How does a small helical protein hold on to a surface that is part grease, part bare backbone and part charge? That was the problem posed by this site on a DUF2794 domain-containing protein from Hyphomicrobiales, where a helix bearing nonpolar side chains lies beside glycine-rich turns, with charged residues around the edges.

The target sequence: MLGKSAPSKFKEDRPFAKPEAAALELLRIYRKFIDECKYGDPFTQVGITNAEFIYRRGGSVAEYSAGRDYGIAKGWFEIFGGGTRVRILPAGEEALGTI

The starting design, a 79-residue minibinder: MSEKEREIFKDNVKKMREIIAERLERRPHPGAPELLREIDRRLDRLVRKIRTEDDSEEIAEEFNRLFEEFDREIKELLR

All structures and binding effects here are computational estimates, and only experiments could confirm them.

The binder met the target with its first and third helices. From helix 1, N12, K15, M16 and I19 lay along the target helix that carries I48, A51 and Y55. From helix 3, F63, F67 and D71 followed the same stretch, while E57 and A60 reached the target's G81 and T84. Each trial made one swap in the incumbent, the best design so far, and was compared with it.

Trial 1, F63V, was predicted to diminish binding sharply. The phenylalanine had rested on the target's G47 and I48, and with valine no reliable complex emerged. Glycine leaves backbone exposed for a flat ring to cover, and valine was probably too short to do that job.

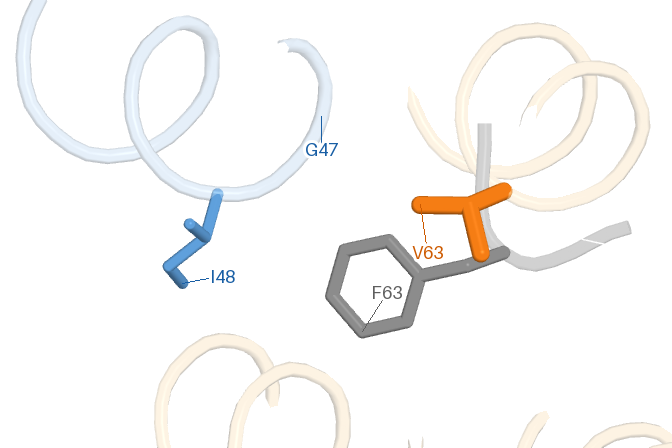
F63V near target G47 and I48, with the old side chain in gray, the new one in orange and target residues in blue. Only one of the repeated predictions is pictured each time, with dashes for its possible hydrogen bonds; the text goes by what most predictions agree on, which may be fewer bonds.

K15L, in trial 2, ranked far worse. Leucine kept the lysine's contact with target I48 and added one with F33, so the contacts alone do not explain the drop. Lysine can pack with its carbon chain while holding its charge out in water, which may have suited this spot.

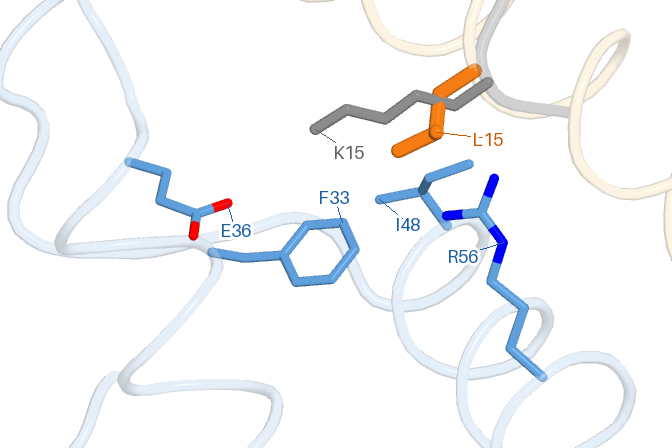
K15L with target F33, E36, I48 and R56.

In trial 3, I20Y made a much poorer predicted binder. I20, on helix 1, had no consistent contact with the target, yet tyrosine left the binding arrangement uncertain. The larger side chain may have disturbed the packing of the binder's own helices.

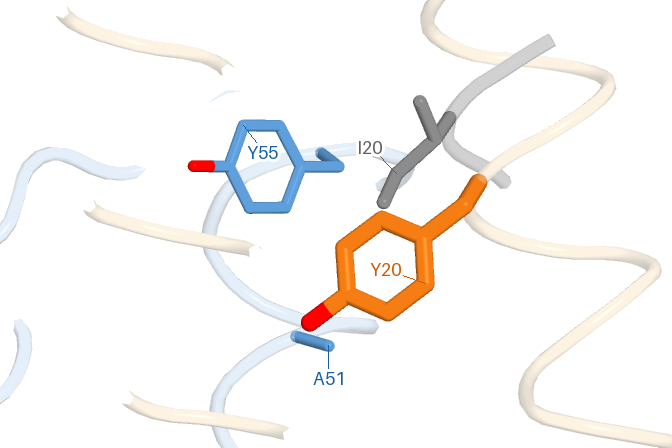
I20Y with target A51 and Y55.

Predicted affinity decreased with F67M in trial 4. The ring had spanned target N50, A51, I54 and Y55. Methionine gave up N50 but kept the rest and gained a hydrogen bond to Y55 involving backbone. Elsewhere, the binder's I20 and E68 picked up contacts, M16 and I19 lost target A51, and D71's hydrogen bond to Y55 switched to one involving backbone. A flexible chain seemed an incomplete substitute for a broad, rigid ring.

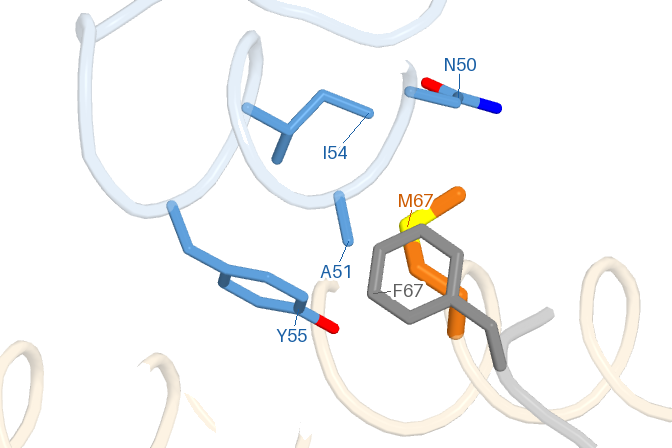
F67M with target N50, A51, I54 and Y55.

Trial 5, N12F, was predicted to destabilize the complex severely. Asparagine had touched target I48, and phenylalanine reached Q45 as well. New contacts appeared nearby, including a salt bridge from the binder's K15 to target E36. On helix 3, however, F67 lost target I54 and D71 stopped packing against Y55. The added bulk may have tilted the binder away from that patch.

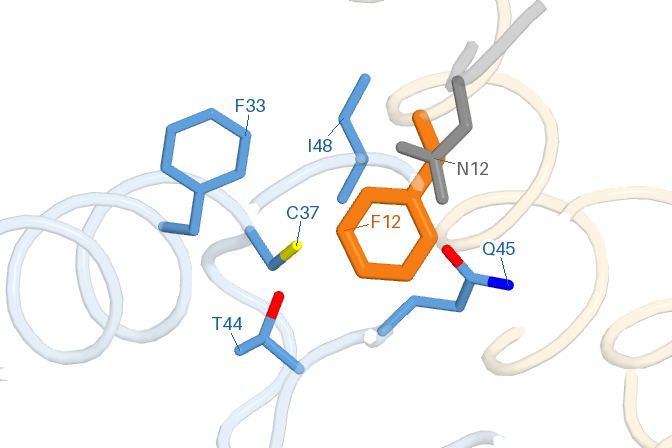
N12F with target F33, C37, T44, Q45 and I48.

E57M ranked worse in trial 6. Both side chains lay against target G81, so the contacts offer no clear cause. One possibility is that a charged residue suited this edge of the interface, near target R85, better than a greasy one.

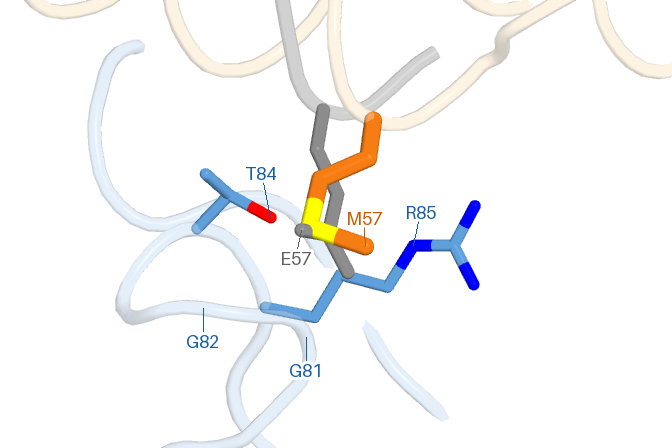
E57M with target G81, G82, T84 and R85.

With F67D in trial 7, predicted affinity decreased steeply, and the binder could not be placed with confidence. Aspartate is short and costly to pull out of water, an unlikely match for target A51, I54 and Y55. Methionine had presumably done less harm by preserving some nonpolar coverage.

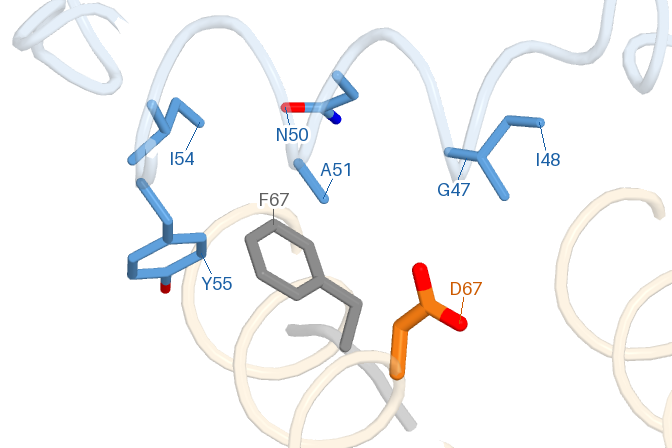
F67D with target G47, I48, N50, A51, I54 and Y55.

Trial 8, F63Q, ranked far worse, with no dependable model of the complex. Glutamine reaches farther than valine, but it brings a polar amide to where the ring had covered target G47 and I48. The two swaps together suggested that this position needed both size and nonpolar character.

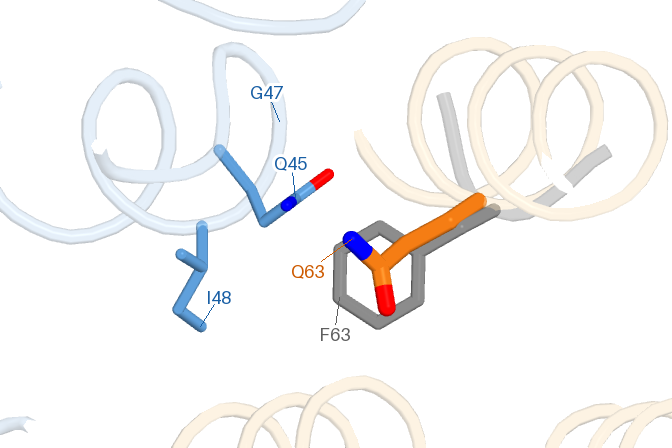
F63Q with target Q45, G47 and I48.

I19V, in trial 9, was predicted to diminish binding greatly. Isoleucine had packed against target A51, Y55 and R56. Valine, one carbon smaller, no longer reached A51, and the binder's M16 lost that residue too. Because alanine barely projects from its helix, the binder probably had to supply the reach.

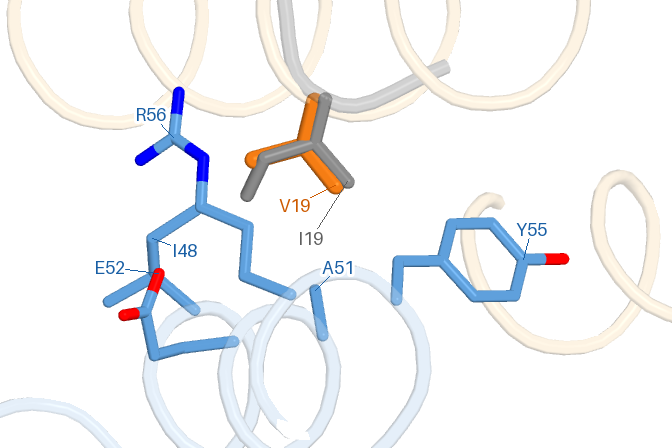
I19V with target I48, A51, E52, Y55 and R56.

In trial 10, I20F was a far poorer predicted binder, with no trustworthy placement on the target. Phenylalanine lacks tyrosine's hydroxyl, so the shared aromatic bulk was the likelier problem for both. A residue without steady target contacts could evidently still matter.

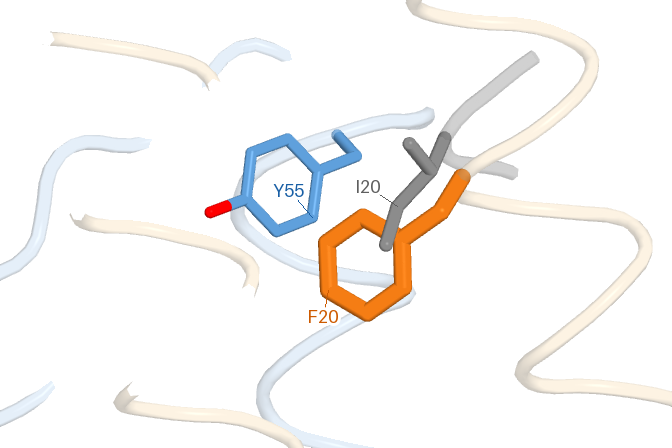
I20F with target Y55.

Trial 11, I19R, was predicted to destabilize the complex badly, and the model settled on no convincing arrangement. A long, positive side chain had replaced the one nestled against target A51, Y55 and R56. Crowding and repulsion from R56 were both plausible causes.

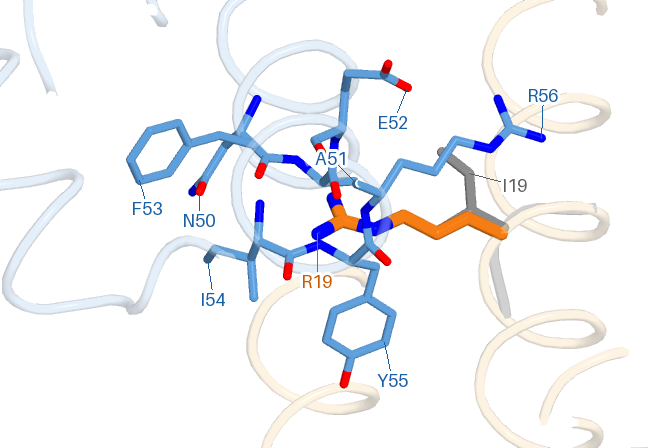
I19R laid onto the earlier design's pose, with target N50, A51, E52, F53, I54, Y55 and R56.

D71N left predicted affinity essentially unchanged in trial 12. Like aspartate, asparagine packed against target Y55 and hydrogen-bonded to it, so the negative charge seemed to matter little. The starting design remained the incumbent.

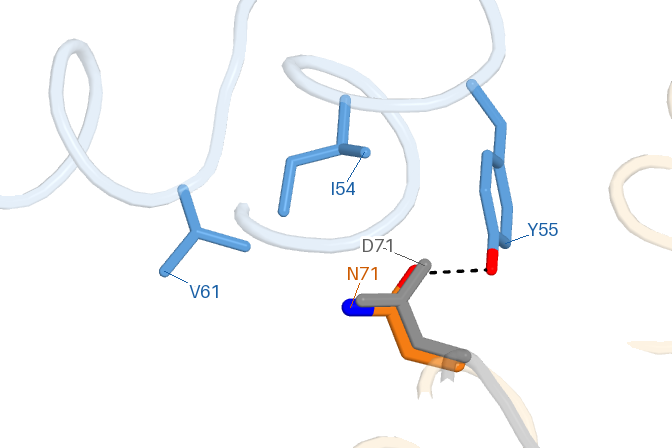
D71N with target I54, Y55 and V61.

Trial 13, D71V, was predicted to boost binding. Valine gave up the hydrogen bond to target Y55 but still packed against it. Since removing the charge alone had made little difference, the gain probably came from setting a nonpolar group beside the tyrosine ring. Polar groups must shed water to meet a partner, and a hydrogen bond does not always repay that cost. This design became the incumbent.

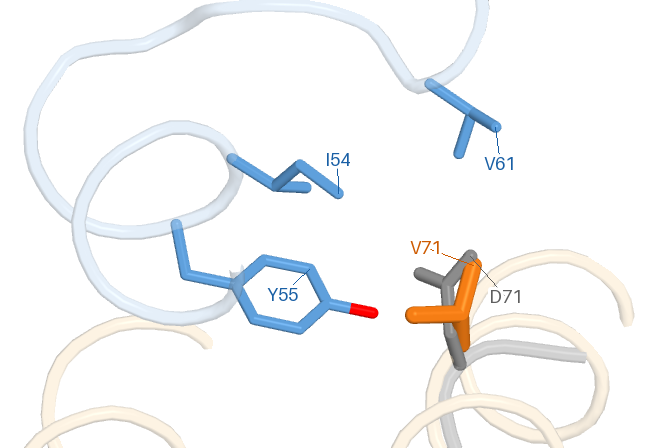
D71V with target I54, Y55 and V61.

Predicted affinity increased with A60G in trial 14. Alanine had packed against target T84, which glycine only grazed. Meanwhile, the binder's M16 gained contact with target I48, and N64 added a hydrogen bond to the backbone of G83. Glycine usually costs a helix some stability, but removing the methyl group may have let the binder sit closer. The new incumbent carried D71V+A60G.

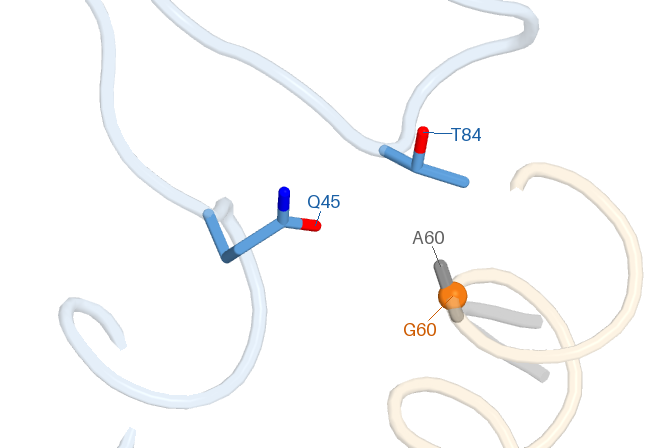
A60G with target Q45 and T84.

M16Y ranked far worse in trial 15. Tyrosine kept methionine's contacts with target I48 and A51, and a salt bridge formed between the binder's D11 and target K38, but the binder's F67 lost Y55. As with N12F, a new ring on helix 1 may have pried helix 3 out of position.

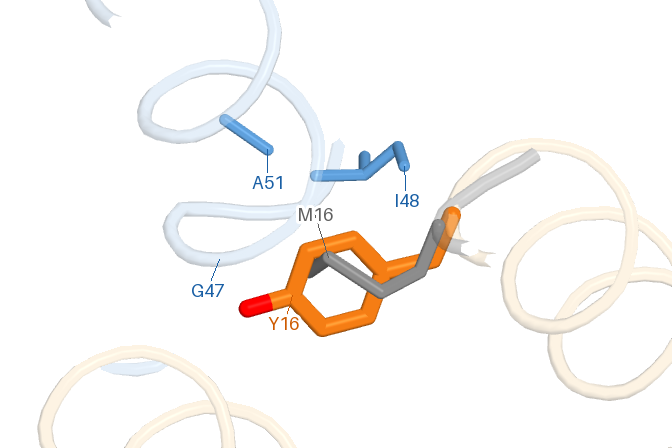
M16Y with target G47, I48 and A51.

In trial 16, I19L ranked about level with the incumbent. Leucine held target A51 and R56 and traded Y55 for E52, while the binder's M16 lost I48 and V71 lost Y55. Keeping isoleucine's size and nonpolar character apparently sufficed where valine and arginine had not. The swap was not carried forward.

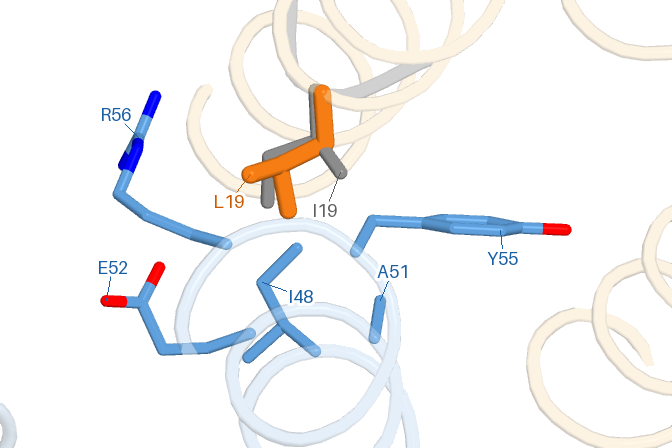
I19L with target I48, A51, E52, Y55 and R56.

The best design overall was D71V+A60G, a far better predicted binder than the start, with a confidently modelled interface.

Its sequence: MSEKEREIFKDNVKKMREIIAERLERRPHPGAPELLREIDRRLDRLVRKIRTEDDSEEIGEEFNRLFEEFVREIKELLR

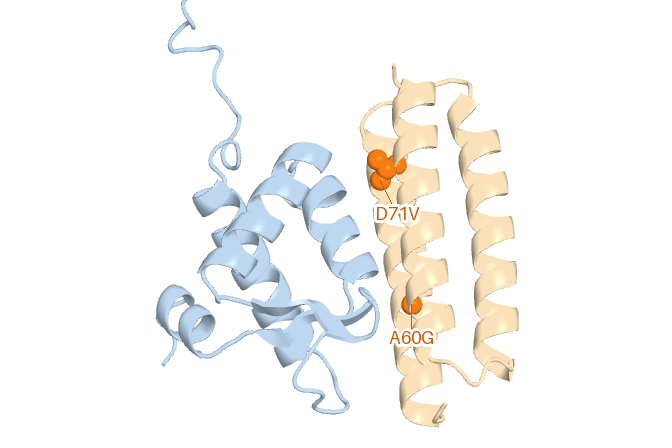
The final complex, with the target in pale blue, the binder in pale orange and the changed positions, G60 and V71, as orange spheres.

For this target, the predictions favor closely fitted nonpolar coverage of the helix from G47 to Y55. On the binder, that means phenylalanine at 63 over target G47 and I48, phenylalanine at 67 across N50, A51, I54 and Y55, and isoleucine or leucine at 19 to reach A51. They also favor a small nonpolar side chain at 71 beside target Y55, and glycine at 60 opposite T84. The modelled salt bridges from binder K4, E5 and E22 to target D41, R85 and R56 framed this core, though those positions were never varied.

The predictions argue against shrinking binder positions 19, 63 or 67 or making them polar, against aromatic rings at 12, 16 or 20, and against replacing K15 or E57 with the greasy residues tried there. In these models, an extra contact was no guarantee of a better rank, and preserving the fit along the target's central helix appeared to matter more.